User: The target is an NTP pyrophosphohydrolase from unclassified Halobacteriales.

Target sequence: MAEINEERVADHKARLLDRYDDVERRETEFRMPDSEFPEHREYARDGYIGAAYAWIVRTPEQAPPLSASMAESDADDADRVLCILHRGATHWDIPGGGHEGEESFAETAVREVREETAITCEVTDLLLLEHEVTVADGYDDRLHTLWTYFGAEYRGGSLSIQHTELNGAAWFRERPPKLKDNPATLADKQFE

Starting binder sequence: MDDFVFSDSDDEDTAEELRQAFLEEFRHDVRSIKKKYSDKDEREEKASEVFQEFMQLFQSFDFDYDLDDEELKRLFMEWFDR

This is the structural model for those sequences.
């Protein structure tokens, strides 16, 4: 029995909890089909330890005018959140992606947002931290990952997309009707 | 228009989701202008600019569907006049 990436995940988790206050935490176990487990175990052995996503808010004061002749102060009337649509998908998601190398998970979020959408953001909160352990009935090994959901503020950039990965991206003033589960949970909390 | 970007999709369901999101954002922008401006000439000027930006973006869609410029213009007039 091996606890793959347990120590590395624990180190990142401790740093995140030291840096951010009032973090919602989840401890989960995912039971994966035996046929899929060997491939995911190889990803874990190669250094995969999870992903980071960003709930990015842009204020009306930061927004471009709705039309060229509008005063900057009249341009927009609501906070907006950046959502993306992966190629072939029908449900909107928030931007993010896999942790790489020696970066922090907050650095992962900022990097992935810029790569996918050209947007610069500043992480301000850790909204949700999930420590997942993946198991399978036919195997004794346990795969450790972190799933991290940050709150962030828009800091600059004009929206553009990485066409090989995304079919779309937009600043939404209201949640899209088809939104993936974790972003939907965050949307409910943010409207309180 | 900086608030919505897309690339063409061969998947019909994905393309429909993009179209619906685009139309909904367009509707919100038109409604917001009506809310912000009470002067008729000012509202028409601002809304016309938004319409032109949406038309340019809409015309870059490469769908195998019968949605055209006339339908978008009709929707604009419907939302703006209400």
């Amino acid at each position: 029995m091996a606890e793959i990436n347990e120590e590395r995940v624990a180190d990142h988790k401790a740093r995140l909890l030291d840096r951010y206050d009032d973090v919602e935490r989840r401890e989960t176990e995912f039971r994966m089909p035996d046929s899929e487990f060997p491939e995911h175990r190889e990803y874990a052995r190669d250094g995969y330890i999870g992903a980071a996503y960003a709930w990015i808010v842009r204020t009306p004061e930061q927004a471009p005018p709705l039309s060229a002749s509008m005063a900057e102060s009249d341009a927009d009337d609501a906070d907006r959140v950046l959502c993306i649509l992966h190629r072939g998908a029908t449900h909107w998601d928030i931007p993010g992606g896999g942790h790489e190398g020696e970066e922090s998970f907050a650095e992962t979020a900022v990097r992935e947002v810029r790569e996918e959408t050209a947007i610069t953001c500043e992480v301000t909160d850790l909204l949700l931290l999930e420590h997942e352990v993946t198991v399978a009935d036919g195997y004794d090994d346990r795969l450790h990952t972190l799933w991290t959901y940050f709150g962030a503020e828009y800091r600059g950039g004009s929206l553009s997309i990485q066409h090989t990965e995304l079919n779309g991206a937009a600043w939404f003033r209201e949640r899209p009707p088809k939104l993936k589960d974790n972003p939907a949970t965050l949307a409910d909390k943010q409207f309180e | 228009m900086d608030d919505f970007v897309f690339s063409d999709s061969d998947d019909e369901d994905t393309a429909e989701e993009l179209r619906q999101a685009f139309l909904e954002e367009f509707r919100h922008d038109v409604r917001s202008i009506k809310k912000k401006y009470s002067d008729k000439d000012e509202r028409e000027e601002k809304a016309s600019e938004v319409f032109q930006e949406f038309m340019q973006l809409f015309q870059s869609f490469d769908f195998d569907y019968d949605l055209d410029d006339e339908e978008l213009k009709r929707l604009f007039m419907e939302w703006f006049d209400r």

All structures and outcomes here are computed predictions, not measurements.

The binder's Leu18, in its first helix, packs against the target's Leu85, Trp92 and Asn167. Tell me plainly whether Leu18Tyr is predicted to help or harm binding.

Expert: It harms predicted binding greatly, and no reliable pose emerges. Tyrosine is probably too bulky or polar for this largely hydrophobic spot.

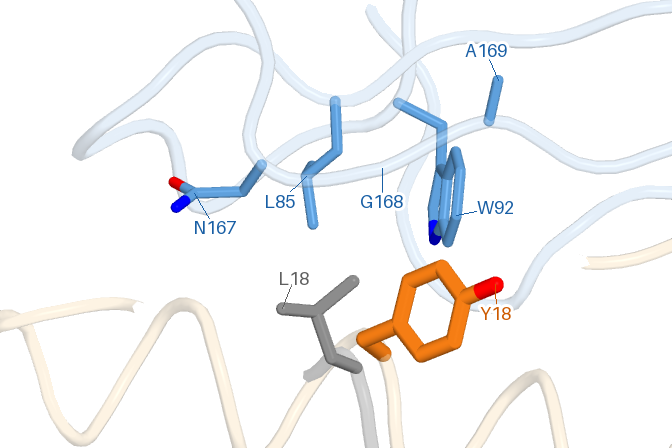
Leu18Tyr near target Leu85, Trp92 and Asn167, with the old side chain gray, the new one orange and target residues blue. Each close-up shows one of several predicted models, with close polar atoms joined by dashes; the description keeps to bonds found in a majority of the models.

User: In the binder's strand, Val5 pairs backbones with target Ala169 and packs against Leu159, Ser160 and Ile161, while Phe6 grazes the target. Does Val5Ile with Phe6Glu bind more tightly in the model?

Expert: No; predicted binding is far weaker, with no dependable placement. Extra bulk or new charge may upset the strand pairing.

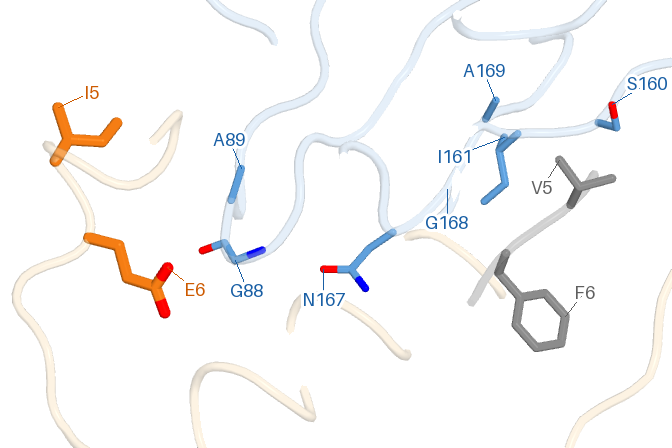
Val5Ile and Phe6Glu overlaid on the baseline pose, near target Ile161, Asn167 and Ala169.

User: Binder Thr14 hydrogen-bonds to the backbone of target Gly88 and Ala89, and binder Glu49 to target Ser67 and Ser69. Should we expect Thr14Ile with Glu49Lys to engage more strongly?

Expert: No, much less strongly, and the predicted pose is uncertain. Isoleucine lacks threonine's hydroxyl and lysine reverses a charge, so either could be responsible.

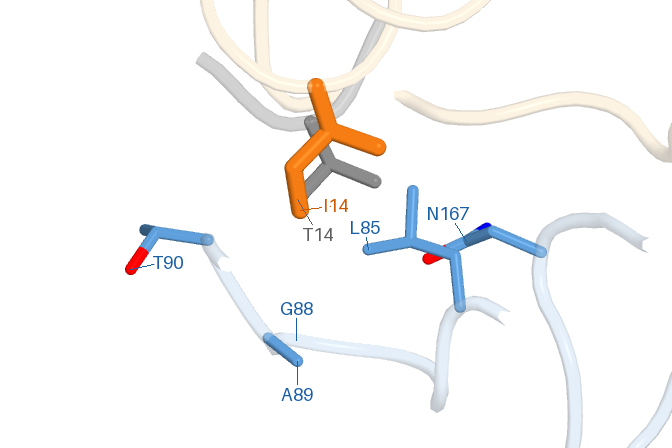
Thr14Ile beside target Gly88 and Ala89.

User: Binder Lys36 lies against target Asp74, Asp76 and Asp77, while Phe54, in the second helix, has no steady contact. Is predicted binding impaired by Lys36Arg with Phe54Tyr?

Expert: Not at all; it's predicted to be enhanced, and this variant becomes the baseline. Arg36 hydrogen-bonds to the backbone of target Ala75 as well as Asp74, while Tyr54 makes no lasting contact. Binder Glu17 and Glu24 gain salt bridges to target Lys178 and Arg173. Arginine's extra donors may suit this acidic loop, though neither substitution is isolated.

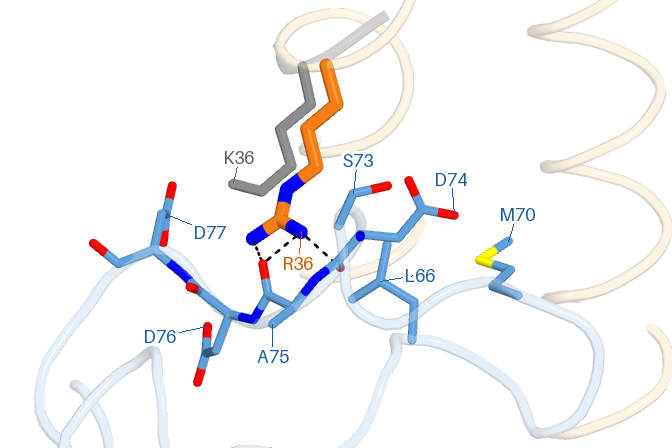
Lys36Arg beside target Asp74, Ala75 and Asp76.

User: Binder Asp3, just before the strand, forms salt bridges with target Arg58 and Arg80 and pairs backbones with Trp171. How does modelled binding shift with Asp3Asn?

Expert: It shifts upward in the model, giving a new baseline. Asn3 keeps the backbone pairing and hydrogen-bonds to target Arg58. Losing salt bridges doesn't explain a gain, though a neutral amide may be cheaper to bury.

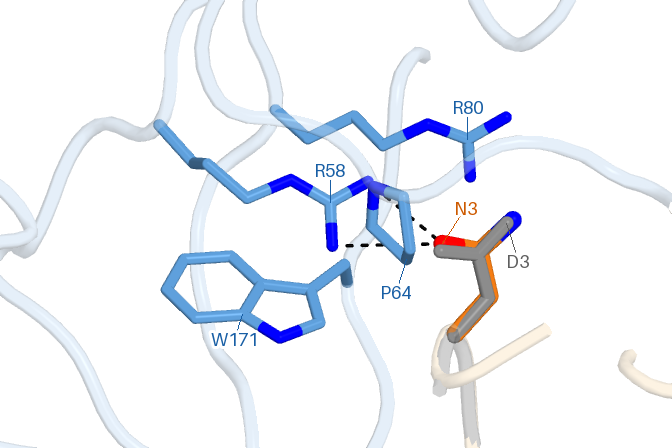
Asp3Asn near target Arg58, Arg80 and Trp171.

User: The binder's Met1 brushes target Pro65 and Leu66. Does Met1Gln help or harm predicted binding?

Expert: Neither, really, in the prediction, so the baseline stays. Gln1 only brushes target Leu66, and this loose end probably contributes little here.

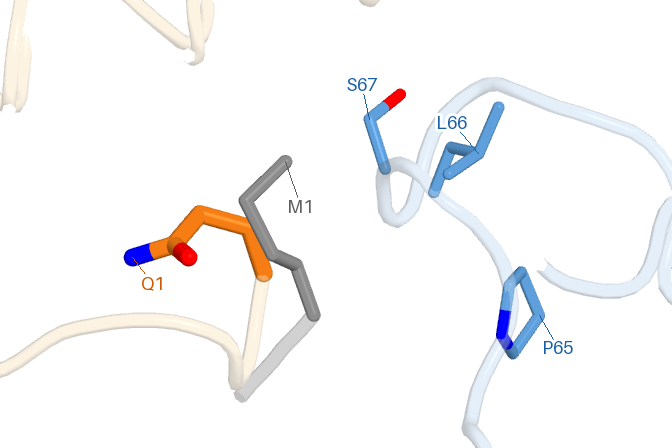
Met1Gln near target Pro65 and Leu66.

User: In the binder's first helix, Ala21 rests on target Phe172 and Asp29 on target Leu66. Is Ala21Gly with Asp29Asn predicted to bind more tightly?

Expert: No; computed binding is far weaker. Asn29 keeps its contact and adds a hydrogen bond to target Arg80, but Gly21 hardly reaches Phe172, and the binder's Glu24 salt bridge disappears. Glycine may loosen the helix, though the two effects can't be separated.

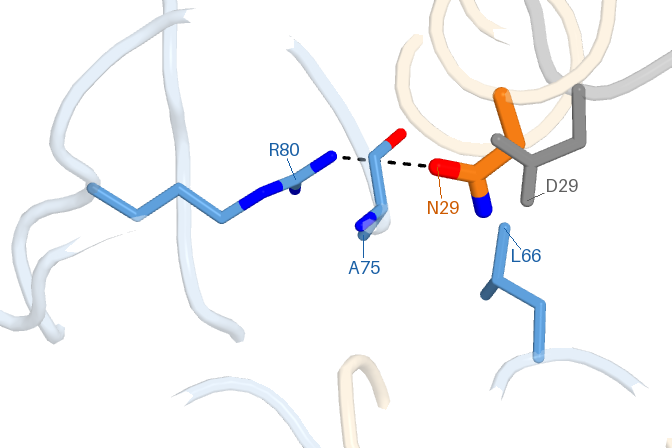
Asp29Asn near target Leu66 and Arg80.

User: The binder's strand residue Phe4 packs against target Ala170, and its helical Asp13 skims target Thr90. Will Phe4Leu with Asp13Phe strengthen the modelled engagement?

Expert: No, modelled engagement is much weaker, with no trustworthy pose. The strand may need its aromatic ring, or the helix may need aspartate near its start.

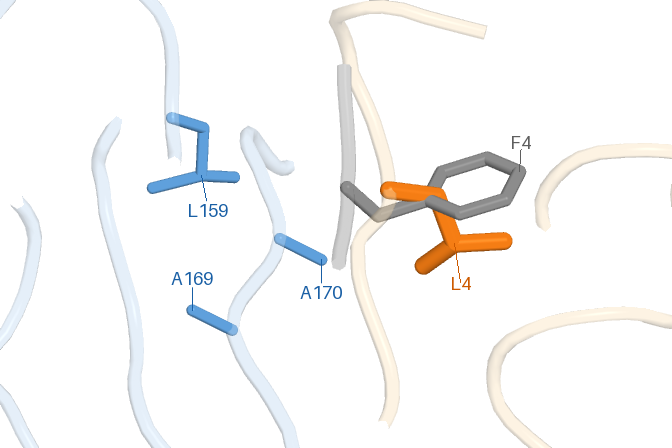
Phe4Leu near target Ala169 and Ala170.

User: Binder Asp2 touches target Pro64 and Ser158 and hydrogen-bonds to Leu159's backbone, while binder Ser9 grazes target Arg87 and Asn167. Is Asp2Phe with Ser9Thr expected to impair binding?

Expert: No, predicted binding improves, and both carry forward. Phe2 packs on target Leu66, binder Met1 settles against target Pro64, and Thr9 remains peripheral. Hydrophobic packing on this loop is a plausible cause, but Thr9 may contribute.

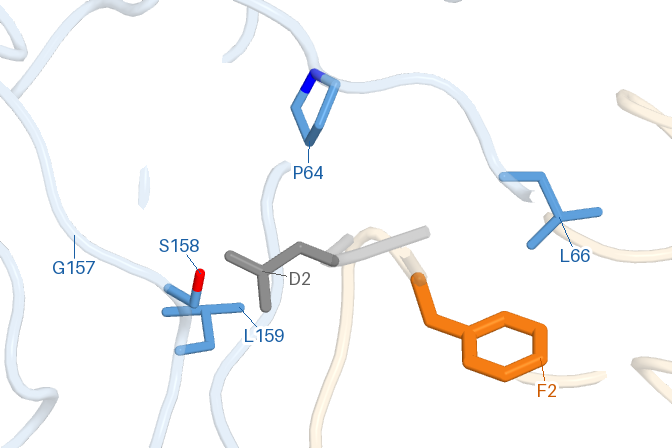
Asp2Phe near target Pro64, Leu66 and Ser158.

User: Binder Met1 now packs on target Pro64 and Ser158 and bonds to the backbone of Pro65 and Leu66. Binder Asp8's backbone bonds to target Arg87 and Asn167. Which way does predicted binding move with Met1Gln and Asp8Leu?

Expert: Predicted binding moves sharply downward. Leu8 keeps its backbone bonds, but Gln1 makes only glancing contact. Methionine may matter more now that it is seated, or leucine may disfavor the binder's loop shape.

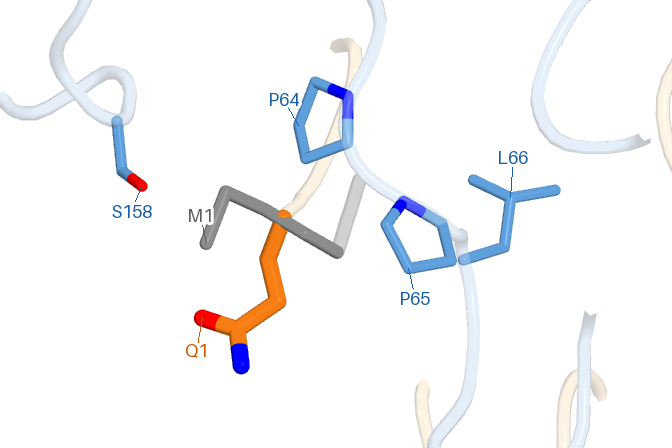
Met1Gln near target Pro64, Pro65, Leu66 and Ser158.

User: Binder Phe6 lightly touches several target residues, including Trp92, Ile161 and Gly168. Plainly, does Phe6Ile help or harm in the model?

Expert: It harms predicted binding. Ile6 no longer reaches target Trp92, and binder Glu17 loses its salt bridge to Lys178. The ring may help position the strand and helix despite its light contacts.

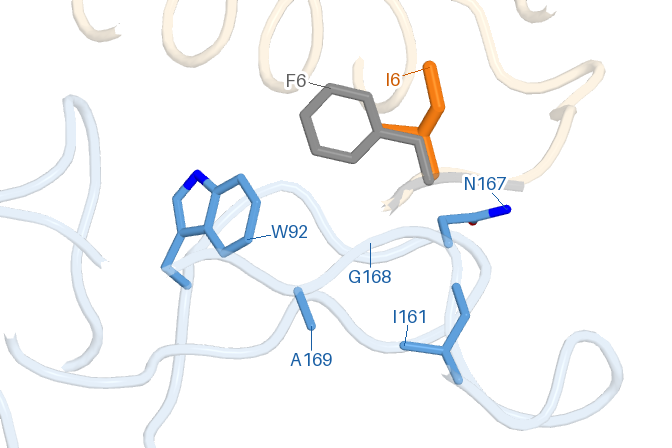
Phe6Ile near target Trp92, Ile161 and Gly168.

User: Binder Asp13 skims target Thr90, and Lys46, in the second helix, hydrogen-bonds to target Ser69's backbone. Is modelled binding tighter with Asp13Thr and Lys46Leu?

Expert: No; it's predicted to be far weaker. Thr13 packs on target Thr90, and Leu46 on Ser69 and Met70. The added packing apparently can't offset losing lysine's hydrogen bond, the aspartate, or both.

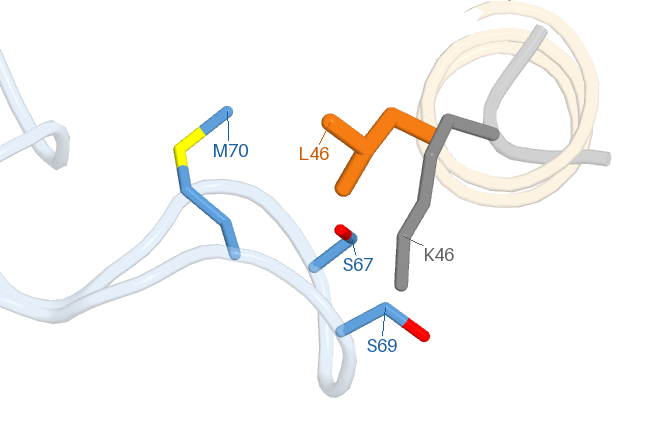
Lys46Leu beside target Ser69 and Met70.

User: Binder Lys35 just reaches target Asp77, and the binder's loop residue Phe63 has no steady contact. Will Lys35Arg with Phe63Leu engage more strongly, as computed?

Expert: No, less strongly in the prediction, although Arg35 forms a salt bridge with target Asp77. Leu63 stays off the interface. The contacts don't explain the drop; perhaps Phe63 supports the binder's fold.

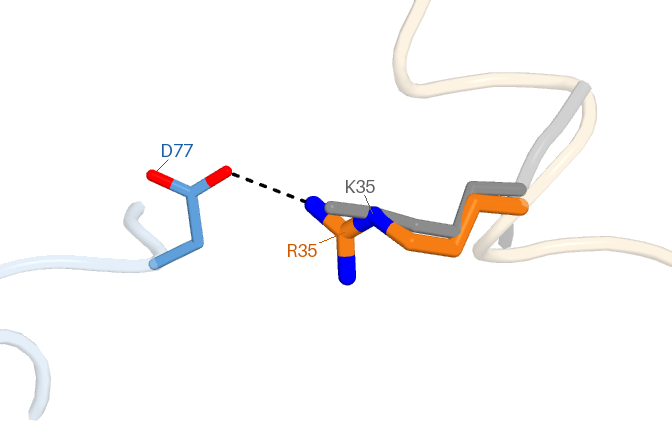
Lys35Arg beside target Asp77.

User: Binder His28 hydrogen-bonds to target Asp77 and Arg173, and binder Tyr54 now rests on target Leu66. Does His28Tyr with Tyr54Ala impair predicted binding?

Expert: Yes, predicted binding is impaired. Tyr28 keeps the bond to target Asp77 but only packs on Arg173, and Ala54 loses Leu66. Either loss could account for it.

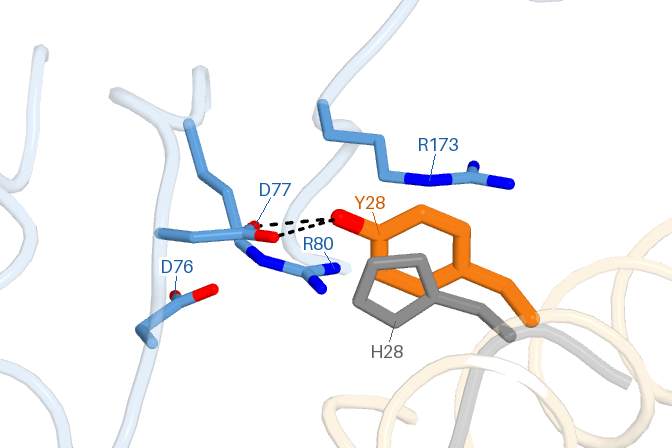
His28Tyr near target Asp77 and Arg173.

User: Binder Val5 sits against target Leu159, Ser160 and Ile161, and binder Asp8 still bonds through its backbone to target Arg87 and Asn167. How does computed binding shift with Val5Leu and Asp8Glu?

Expert: Computed binding shifts far downward, yet both positions keep their contacts, leaving the cause unclear. Valine's shape may suit the strand, or aspartate's short side chain the following loop.

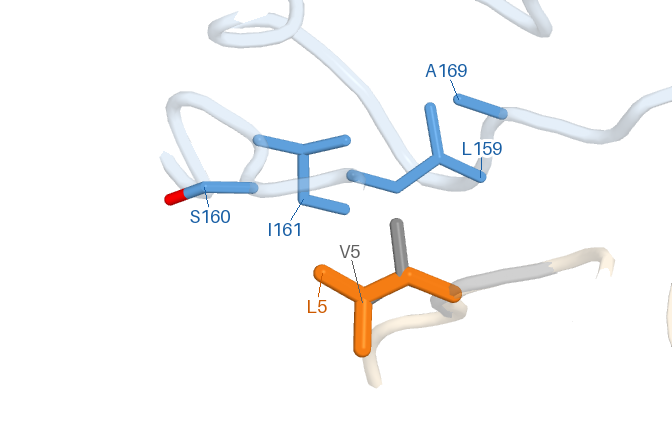
Val5Leu near target Leu159, Ile161 and Ala169.

User: Binder Asp13, early in the first helix, makes only faint contact with target Thr90. Is Asp13Pro predicted to help or harm?

Expert: It harms predicted binding severely, leaving no credible pose. Every variant replacing Asp13 fares much worse, though only this one isolates it. Aspartate may stabilize the helix's start, positioning neighboring Thr14.

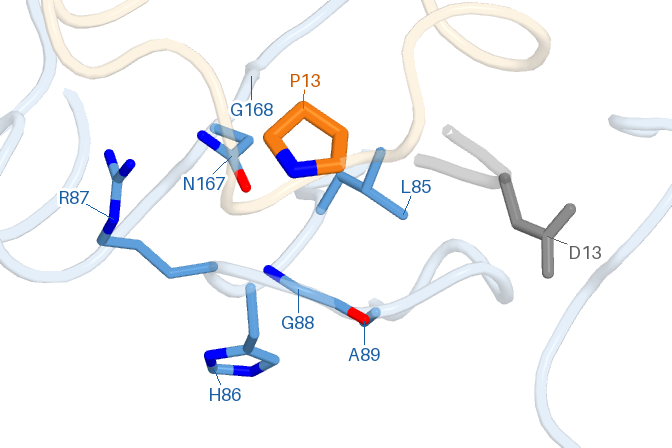
Asp13Pro overlaid on the baseline pose, near target Arg87, Gly88 and Ala89.

User: Which design is best overall, and what does this target want?

Expert: The best carries Asp2Phe, Asp3Asn, Ser9Thr, Lys36Arg and Phe54Tyr. It is predicted to bind far better than the start, with a confidently modelled interface.

Final binder sequence: MFNFVFSDTDDEDTAEELRQAFLEEFRHDVRSIKKRYSDKDEREEKASEVFQEYMQLFQSFDFDYDLDDEELKRLFMEWFDR

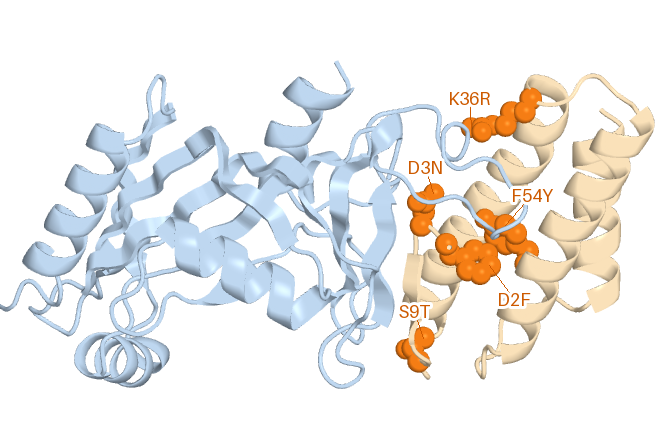
The final complex, with the target pale blue, the binder pale orange and changed side chains as orange spheres.

The predictions favor a binder whose residues 3 to 8 hydrogen-bond along target Asn167 to Trp171, with neutral Asn3, aromatic Phe4 and Phe6, and compact Val5. Hydrophobic Met1, Phe2, Val50 and Tyr54 gather around the target's Pro64 to Leu66 loop.

In the binder's first helix, they favor Leu18 against target Leu85 and Trp92, and Thr14's hydroxyl by Gly88 and Ala89. Acidic Glu17, Glu24 and Glu25 meet target Lys178, Arg173 and Arg80, while His28 and Arg36 face the target's acidic loop. In the second helix, polar Lys46 and Glu49 bond to target Ser69. Many of these preferences rest on paired substitutions or contacts alone.

The clearest things to avoid in the binder are tyrosine at 18, proline at 13 and isoleucine at 6. The predictions also caution against replacing Asp8 or Asp13 just because their side chains touch little, and against assuming that an added contact means tighter binding.